We start with a 78-residue minibinder set against a cupin type-1 domain-containing protein from Opisthokonta.

The target: METTPLPHLDVEHHTIPPHARLPNSQATGKPLLIYRSAFRPSGAVTPDAVEAHLQKVGAVVPQWRYGMYPTTHFHSTAHEVLVVVRGRARLCFGGEGNPERVEREVGVGDVVVIPAGVGHRLLEDLGGFEMVGSYMPGCEWDMCYGREGEEDKVRGIKGLGWFGRDPVYGDEGPVLDV

The starting binder: MKEVTLEEFKEAVEKLKGKKARQKLRVEGNIIYVSILYLPDPDSEDIESLELAIKKTEDPMELMNKISKILREVLELR

Modelled complex:
Amino acid sequence: METTPLPHLDVEHHTIPPHARLPNSQATGKPLLIYRSAFRPSGAVTPDAVEAHLQKVGAVVPQWRYGMYPTTHFHSTAHEVLVVVRGRARLCFGGEGNPERVEREVGVGDVVVIPAGVGHRLLEDLGGFEMVGSYMPGCEWDMCYGREGEEDKVRGIKGLGWFGRDPVYGDEGPVLDV
Amino acid sequence: MKEVTLEEFKEAVEKLKGKKARQKLRVEGNIIYVSILYLPDPDSEDIESLELAIKKTEDPMELMNKISKILREVLELR
């Protein structure tokens, strides 16, 4: 399995303002990141290979294989790293009613780094969509929906530490430049 | 791989109480497959596995969250 060398990596940075009860990028001050084809599709991107790579780097621990929940949600207890291992999908970040929302198609080899607090959902599975979902060691995810009663969870986000190593690249990488 | 309820899952995991472990969850169709990779004792060089399946009765992300909470309460997750 091959990763795209950092000088050639295409990285999207998105700062998404709060909307309704979704804190989005304001919760951490960190952008949503999308690494385009960080795992090169020509290199046989598989769930097993991706999980092995992530564990070797050690910045995150792979926890599950799934697509994405089609209701907007965020996590208040962990930052989330998603690697697309099969298919394609359209995703929405920041809430459907947010004028500043980010809608993007993602495909095999793309990596999405979702800071705690950023709302996300599946808009459309474009064919066999599957990801490996991962969190920093010792972290577990919760489920927040932008509803009344989540205020303490949202306030807790600023107590989370940020990445000390990039999930894909280790001692260098886009997550460390933000 | 044996299909279990959440209650049966918790009972099975309790037999591994306190062990160092990692979880791997995979959704396929109507089933969540759960692999628990654990050390039989703290100094073991061997990794063992417990493999269970839970029928999807709600959204997979919600169900995986409940499963992960059970594992965290019972095991020393890494």

All the structures and effects here come from computer prediction, and none has been confirmed by experiment.

The binder's first strand pairs with a target strand, Leu25 and Val27 making backbone hydrogen bonds along the target's Gln63 and Arg65. Its second helix lays Met61 and Met64 against the target's aromatic Trp64, Tyr66 and Trp141, and its Arg72 forms a salt bridge with the target's Glu140. Every replacement is made in the binder, on the best design so far, which we'll call the current lead.

## Round 1: position 69

We begin with lysine 69 to arginine, in the second helix, where the lysine only grazes the target's Glu140. The variant is predicted to behave like the starting design, which stays the lead. Arginine brushes the target's Glu140 and Asp142, probably too lightly for the opposite charges to matter.

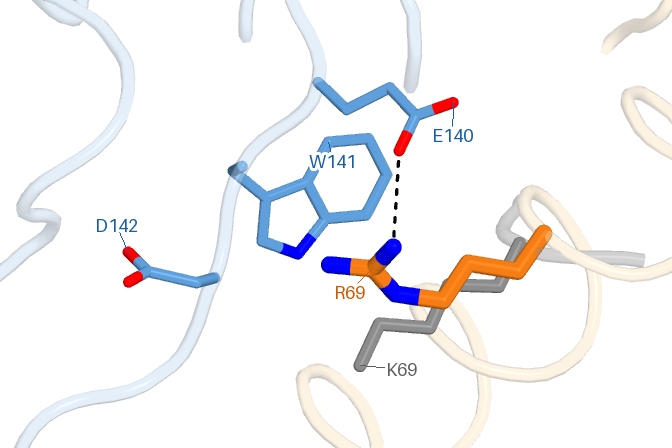
Lysine 69 to arginine near the target's Glu140, Trp141 and Asp142, with the old side chain gray, the new one orange and the target blue. Each close-up shows one of several predicted models, with close polar atoms joined by dashes; the discussion ignores those that don't recur across predictions.

## Round 2: position 65

Next is asparagine 65 to arginine, at a helix position touching the target's Trp141 and Met143. The computed verdict is an equivalent binder, so the lead stands. Arginine keeps Trp141 and trades Met143 for Asp142, while the binder's Gln23 loses its packing against the target's Gln63. Apparently little is gained overall.

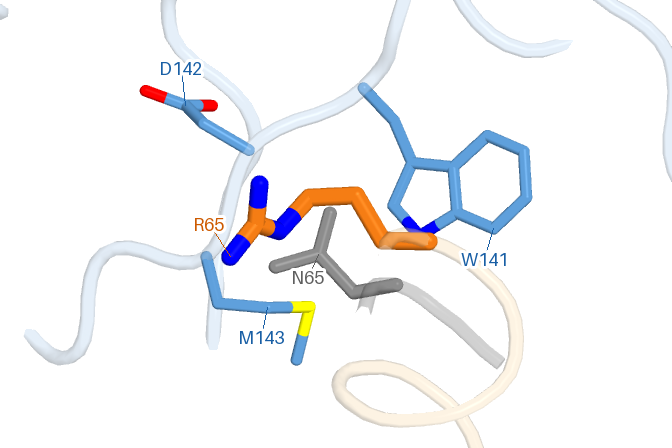
Asparagine 65 to arginine beside the target's Trp141, Asp142 and Met143.

## Round 3: position 27

Let's talk about valine 27 to lysine. This strand valine bonds backbone to backbone with the target's Arg65 and leans on its Tyr66. The replacement is predicted to hurt binding badly, and is dropped. No reliable pose emerges. Valine's compact, branched shape suits a strand, and a long cation near the target's arginine plausibly unsettles the pairing.

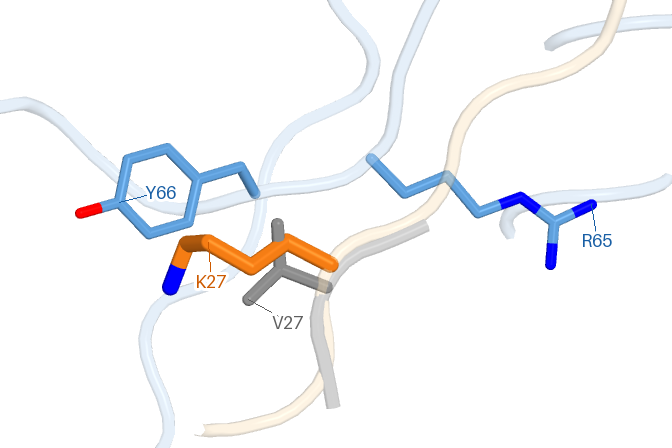
Valine 27 to lysine, overlaid on the earlier pose, with the target's Arg65 and Tyr66.

## Round 4: positions 59 and 62

Now we have aspartate 59 to serine with glutamate 62 to phenylalanine. The loop aspartate touches the target's Tyr69, and the helix glutamate hydrogen-bonds to its Tyr145. With both in place, the binder is predicted to fall far short of the lead, which stays. The model cannot place it with confidence. Phenylalanine cannot make glutamate's hydrogen bond, but either replacement could be responsible.

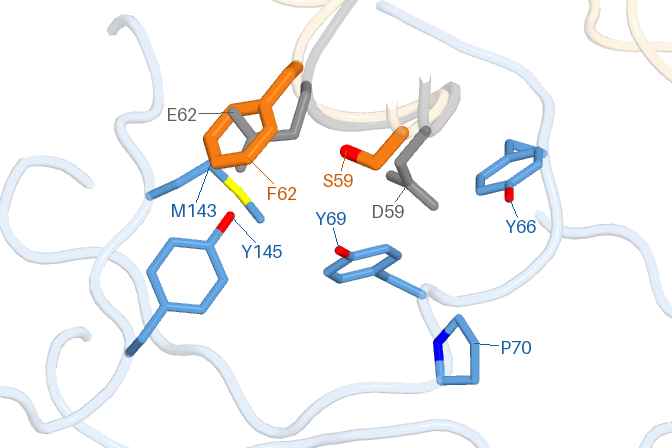
Aspartate 59 to serine and glutamate 62 to phenylalanine near the target's Tyr66, Tyr69 and Tyr145.

## Round 5: positions 60 and 78

Proline 60 to isoleucine comes with arginine 78 to glutamine. The proline rests on the target's Tyr66, and the terminal arginine skims its Val61. The variant behaves as a weaker binder in the model, and is set aside. Isoleucine still meets Tyr66, glutamine stays marginal, and new polar contacts appear elsewhere. However, the binder's Leu25 loses its backbone bond to the target's Gln63, so frayed strand pairing may be the cost.

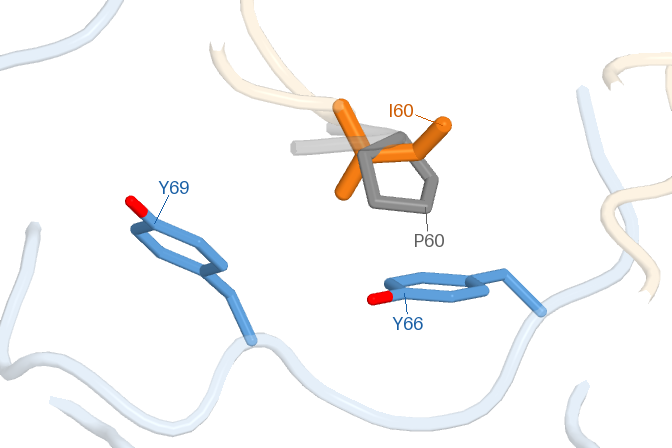
Proline 60 to isoleucine beside the target's Tyr66 and Tyr69.

## Round 6: position 24

Next comes lysine 24 to leucine, where the strand lysine forms a salt bridge with the target's Glu51. The predicted verdict is an improved binder, and it becomes the current lead. Leucine lies against the target's Glu51, Gln63 and Trp64. Exposed salt bridges are often worth little, and a shorter, uncharged side chain may simply sit more comfortably here.

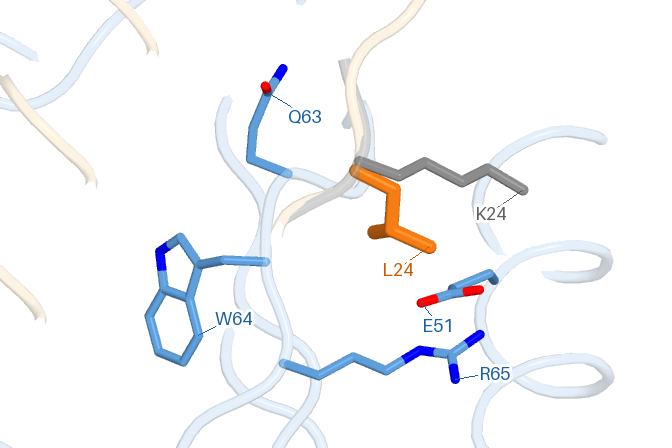
Lysine 24 to leucine among the target's Glu51, Gln63, Trp64 and Arg65.

## Round 7: positions 61 and 77

Consider methionine 61 to glutamine with leucine 77 to glutamate. The methionine nestles among the target's Trp64, Tyr66, Trp141 and Met143, while the leucine has no lasting target contact. The pair is expected to damage binding severely, and we keep the lead. No trustworthy complex forms. Burying a polar amide is the likelier problem, though this round cannot separate the two.

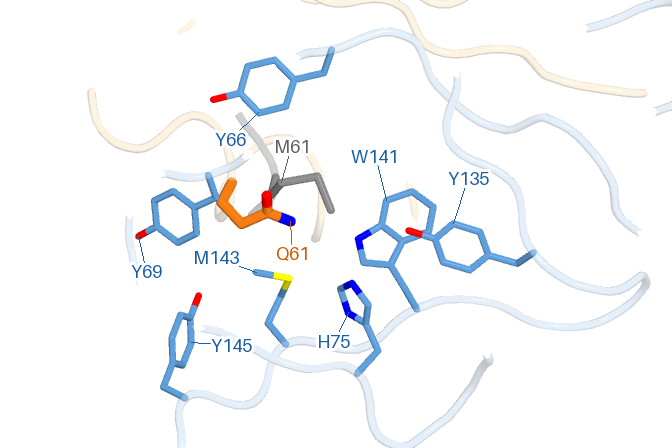
Methionine 61 to glutamine, overlaid on the earlier pose, near the target's Tyr66, Trp141 and Met143.

## Round 8: positions 25 and 64

Here we take leucine 25 to lysine and methionine 64 to isoleucine. The leucine pairs with the target strand and touches its Trp64; the methionine meets the target's Trp64, Tyr66 and Trp141. With these replacements, the binder is modelled as greatly underperforming the lead, so neither is kept. Its placement is uncertain. A charge beside the tryptophan or a branched side chain in the helix could each disturb this nonpolar patch.

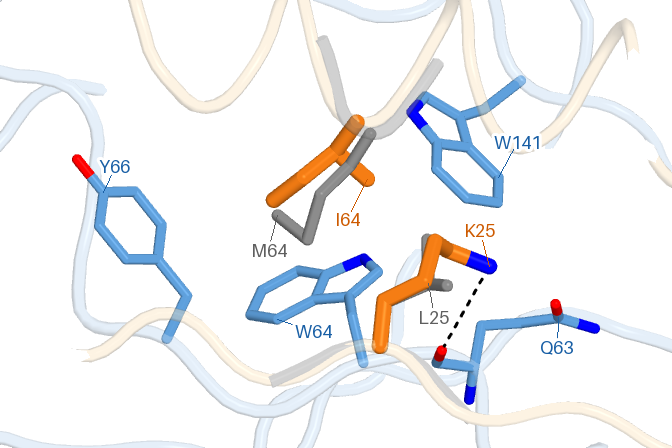
Leucine 25 to lysine and methionine 64 to isoleucine near the target's Trp64, Tyr66 and Trp141.

## Round 9: positions 26 and 64

Arginine 26 to glutamine accompanies methionine 64 to tryptophan. The arginine lies against the target's like-charged Arg65, and the methionine against the aromatic patch. The prediction is a badly compromised binder, leaving the lead unchanged. There is no dependable pose. Removing charge repulsion should be harmless in principle, so tryptophan's bulk is a suspect, though unproven.

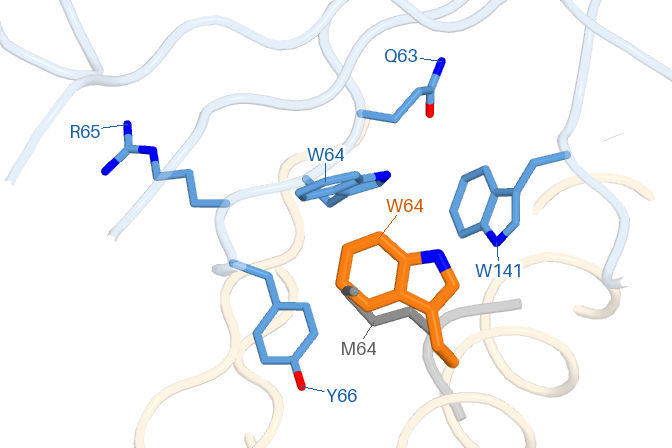
Methionine 64 to tryptophan, overlaid on the earlier pose, with the target's Trp64, Tyr66 and Trp141.

## Round 10: positions 64 and 65

Now methionine 64 to isoleucine joins asparagine 65 to phenylalanine. Both original residues touch the target's Trp141, and in this lead the asparagine also hydrogen-bonds to its backbone. The computed verdict is a heavily impaired binder, which we discard. No convincing arrangement is found. Isoleucine may lack methionine's reach, and phenylalanine gives up the side-chain hydrogen bond.

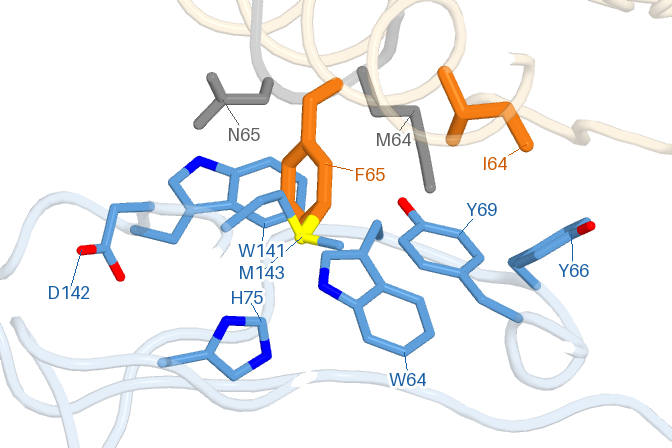
Methionine 64 to isoleucine and asparagine 65 to phenylalanine near the target's Trp64, Tyr66 and Trp141.

## Round 11: positions 25 and 64

Let's look at leucine 25 to alanine with methionine 64 to arginine, where both original side chains touch the target's Trp64. This is predicted to hurt binding greatly, and the lead holds. Again the pose is unresolved. Alanine removes nonpolar surface and arginine brings charge into the patch, and either might suffice.

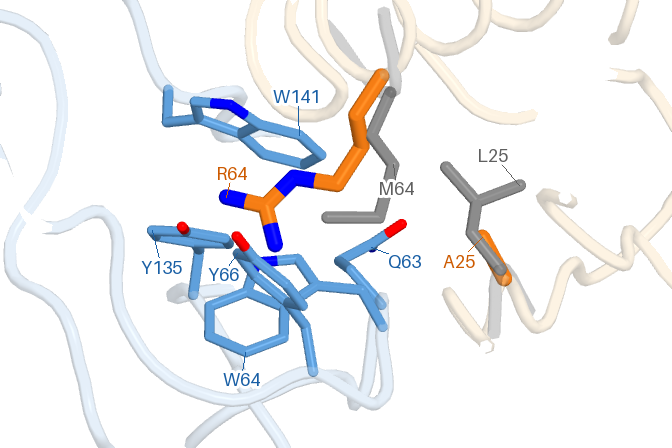
Leucine 25 to alanine and methionine 64 to arginine, overlaid on the earlier pose, near the target's Trp64, Tyr66 and Trp141.

## Round 12: position 59

We turn to aspartate 59 to glutamate, in the loop touching the target's Tyr69. With glutamate in place, the binder is predicted to outbind the lead by a wide margin, and takes over. It keeps Tyr69 and adds a hydrogen bond to the target's Tyr66. The charge is unchanged, so the extra methylene probably supplies the reach.

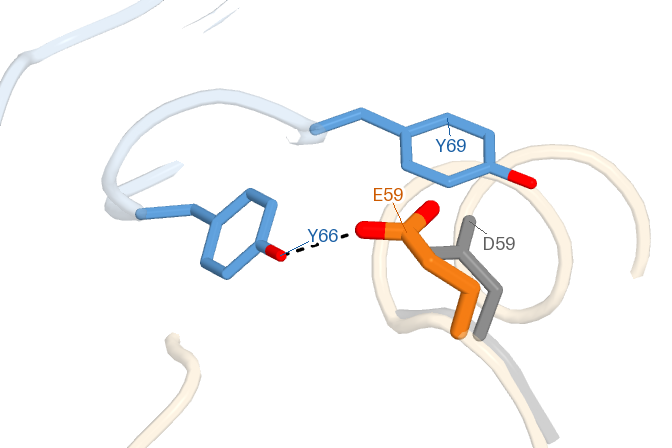
Aspartate 59 to glutamate beside the target's Tyr66 and Tyr69.

## Round 13: position 61

Methionine 61 to glutamine now comes alone. In this lead, the methionine contacts the target's Trp64, Tyr69, Trp141 and Met143. The variant behaves as a far poorer binder in the model, and is dropped. It has no credible pose. Glutamine is similar in size, which suggests that this pocket needs a nonpolar occupant, and that this replacement could explain round 7.

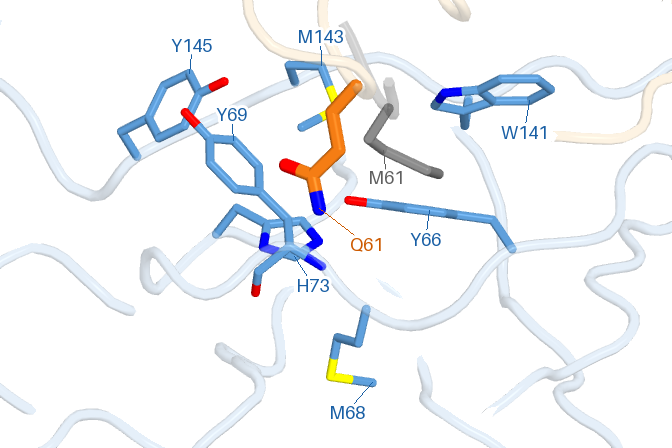
Methionine 61 to glutamine, overlaid on the earlier pose, near the target's Tyr69, Trp141 and Met143.

## Round 14: position 51

Next is the binder's glutamate 51 to serine, in its third strand, with no persistent target contact. The predicted verdict is an equivalent binder, so glutamate stays. Serine is likewise out of reach. The binder's Arg72 loses a hydrogen bond to the backbone of the target's Cys139, apparently at little cost.

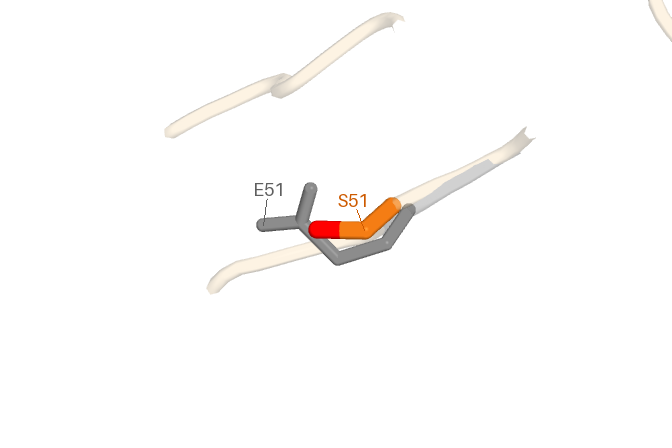
Glutamate 51 to serine, with no target residue near enough to draw.

## Round 15: positions 9 and 65

Take phenylalanine 9 to leucine with asparagine 65 to serine. The phenylalanine sits in the first helix, away from the target, and the asparagine rests on the target's Trp141. Together they are predicted to help binding, giving us a new lead. Serine touches Trp141 and hydrogen-bonds to its backbone, while the binder's Glu59 and Glu62 gain packing against the target's Tyr66 and Tyr145. The helix may seat more snugly, but we cannot divide the credit.

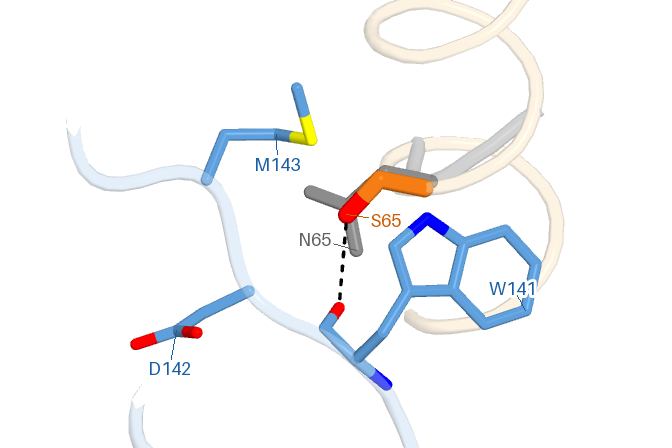
Asparagine 65 to serine beside the target's Trp141, Asp142 and Met143.

## Round 16: positions 25 and 64

Now come leucine 25 to methionine and methionine 64 to valine, both at positions touching the target's Trp64. With these in place, the binder is expected to trail the lead by far, and is set aside. Met25 keeps the strand bonds but loses Trp64, and Val64 reaches only that tryptophan. The binder's Met61 also loses the target's Trp141. Both newcomers are nonpolar, so shape seems to matter too.

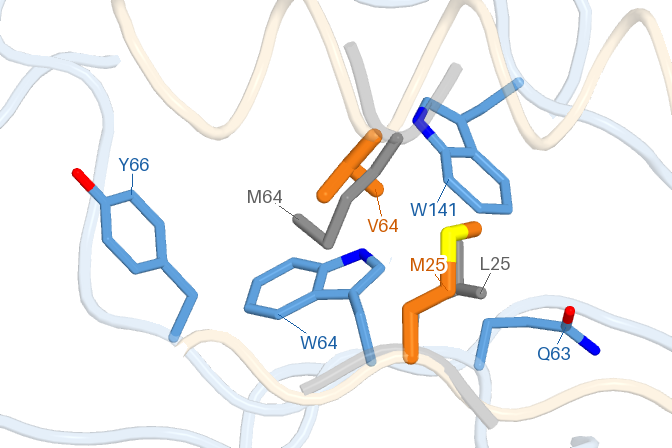
Leucine 25 to methionine and methionine 64 to valine near the target's Trp64, Tyr66 and Trp141.

## Round 17: positions 59 and 62

Glutamate 59 to aspartate is paired with glutamate 62 to aspartate. The first glutamate bonds to the target's Tyr66 and touches Tyr69; the second bonds to Tyr145 and touches Met143. The variant is modelled as a much weaker binder, and both glutamates stay. Asp59 loses Tyr66, while Asp62 keeps its hydrogen bond but loses its packing. Undoing round 12 probably explains much of the drop.

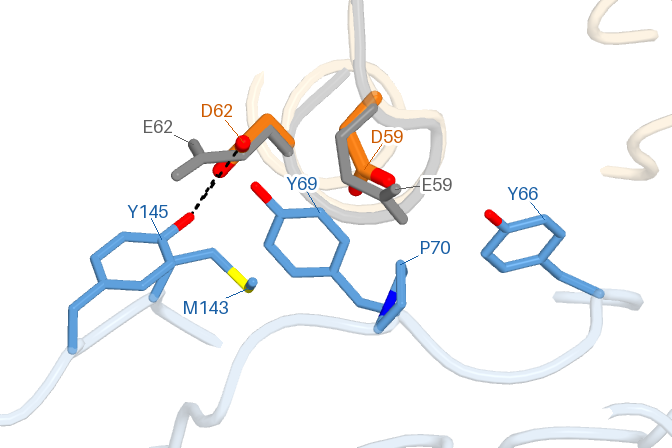
Glutamates 59 and 62 to aspartate near the target's Tyr66, Tyr69, Met143 and Tyr145.

## Round 18: position 24

Here is leucine 24 to alanine, where the leucine lies against the target's Glu51, Gln63 and Trp64. The computed verdict is an equivalent binder, and leucine is retained. Alanine only brushes Gln63, while the binder's Arg22 and Arg78 pick up the target's Val61. Those contacts may compensate, or round 6 may have owed more to removing lysine than to adding leucine.

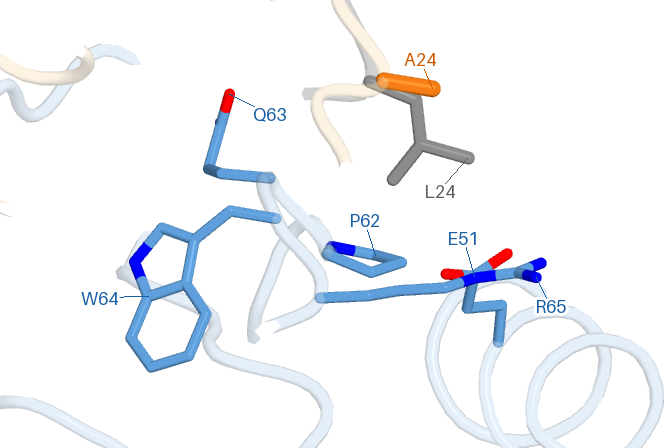
Leucine 24 to alanine near the target's Glu51, Gln63 and Trp64.

## What this target wants

The best design is the lead from round 15, carrying phenylalanine 9 to leucine, lysine 24 to leucine, aspartate 59 to glutamate and asparagine 65 to serine. It has a confidently modelled interface and is predicted to bind far better than the start.

Its sequence: MKEVTLEELKEAVEKLKGKKARQLLRVEGNIIYVSILYLPDPDSEDIESLELAIKKTEEPMELMSKISKILREVLELR

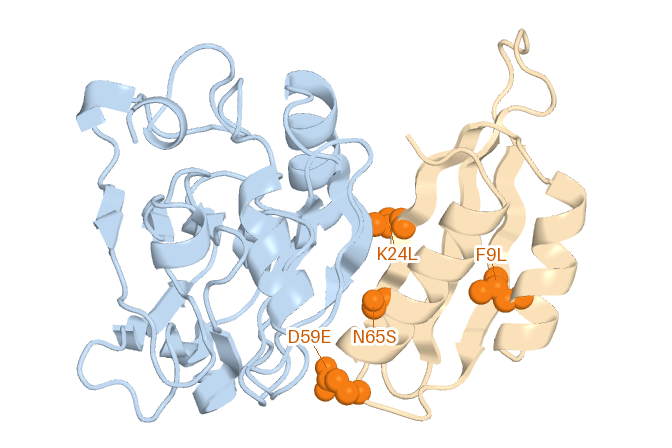
The final complex, with the target pale blue, the binder pale orange and the side chains that differ from the start as orange spheres.

The predictions favor intact strand pairing with the target's Gln63 and Arg65, through the binder's Leu25 and Val27, with uncharged leucine or alanine at 24. They favor methionines at binder positions 61 and 64 against the target's aromatic patch. The evidence at 61 is direct, whereas 25 and 64 were only changed alongside other residues.

Around that core, they favor a binder glutamate at 59, long enough to reach the target's Tyr66. The best design also has glutamate at 62 for the target's Tyr145 and serine at 65 for the Trp141 backbone, though neither was tested alone. What the predictions warn against is lysine at 27, polarity at 61, shortening the acid at 59, and probably any change of charge or shape at 25 and 64.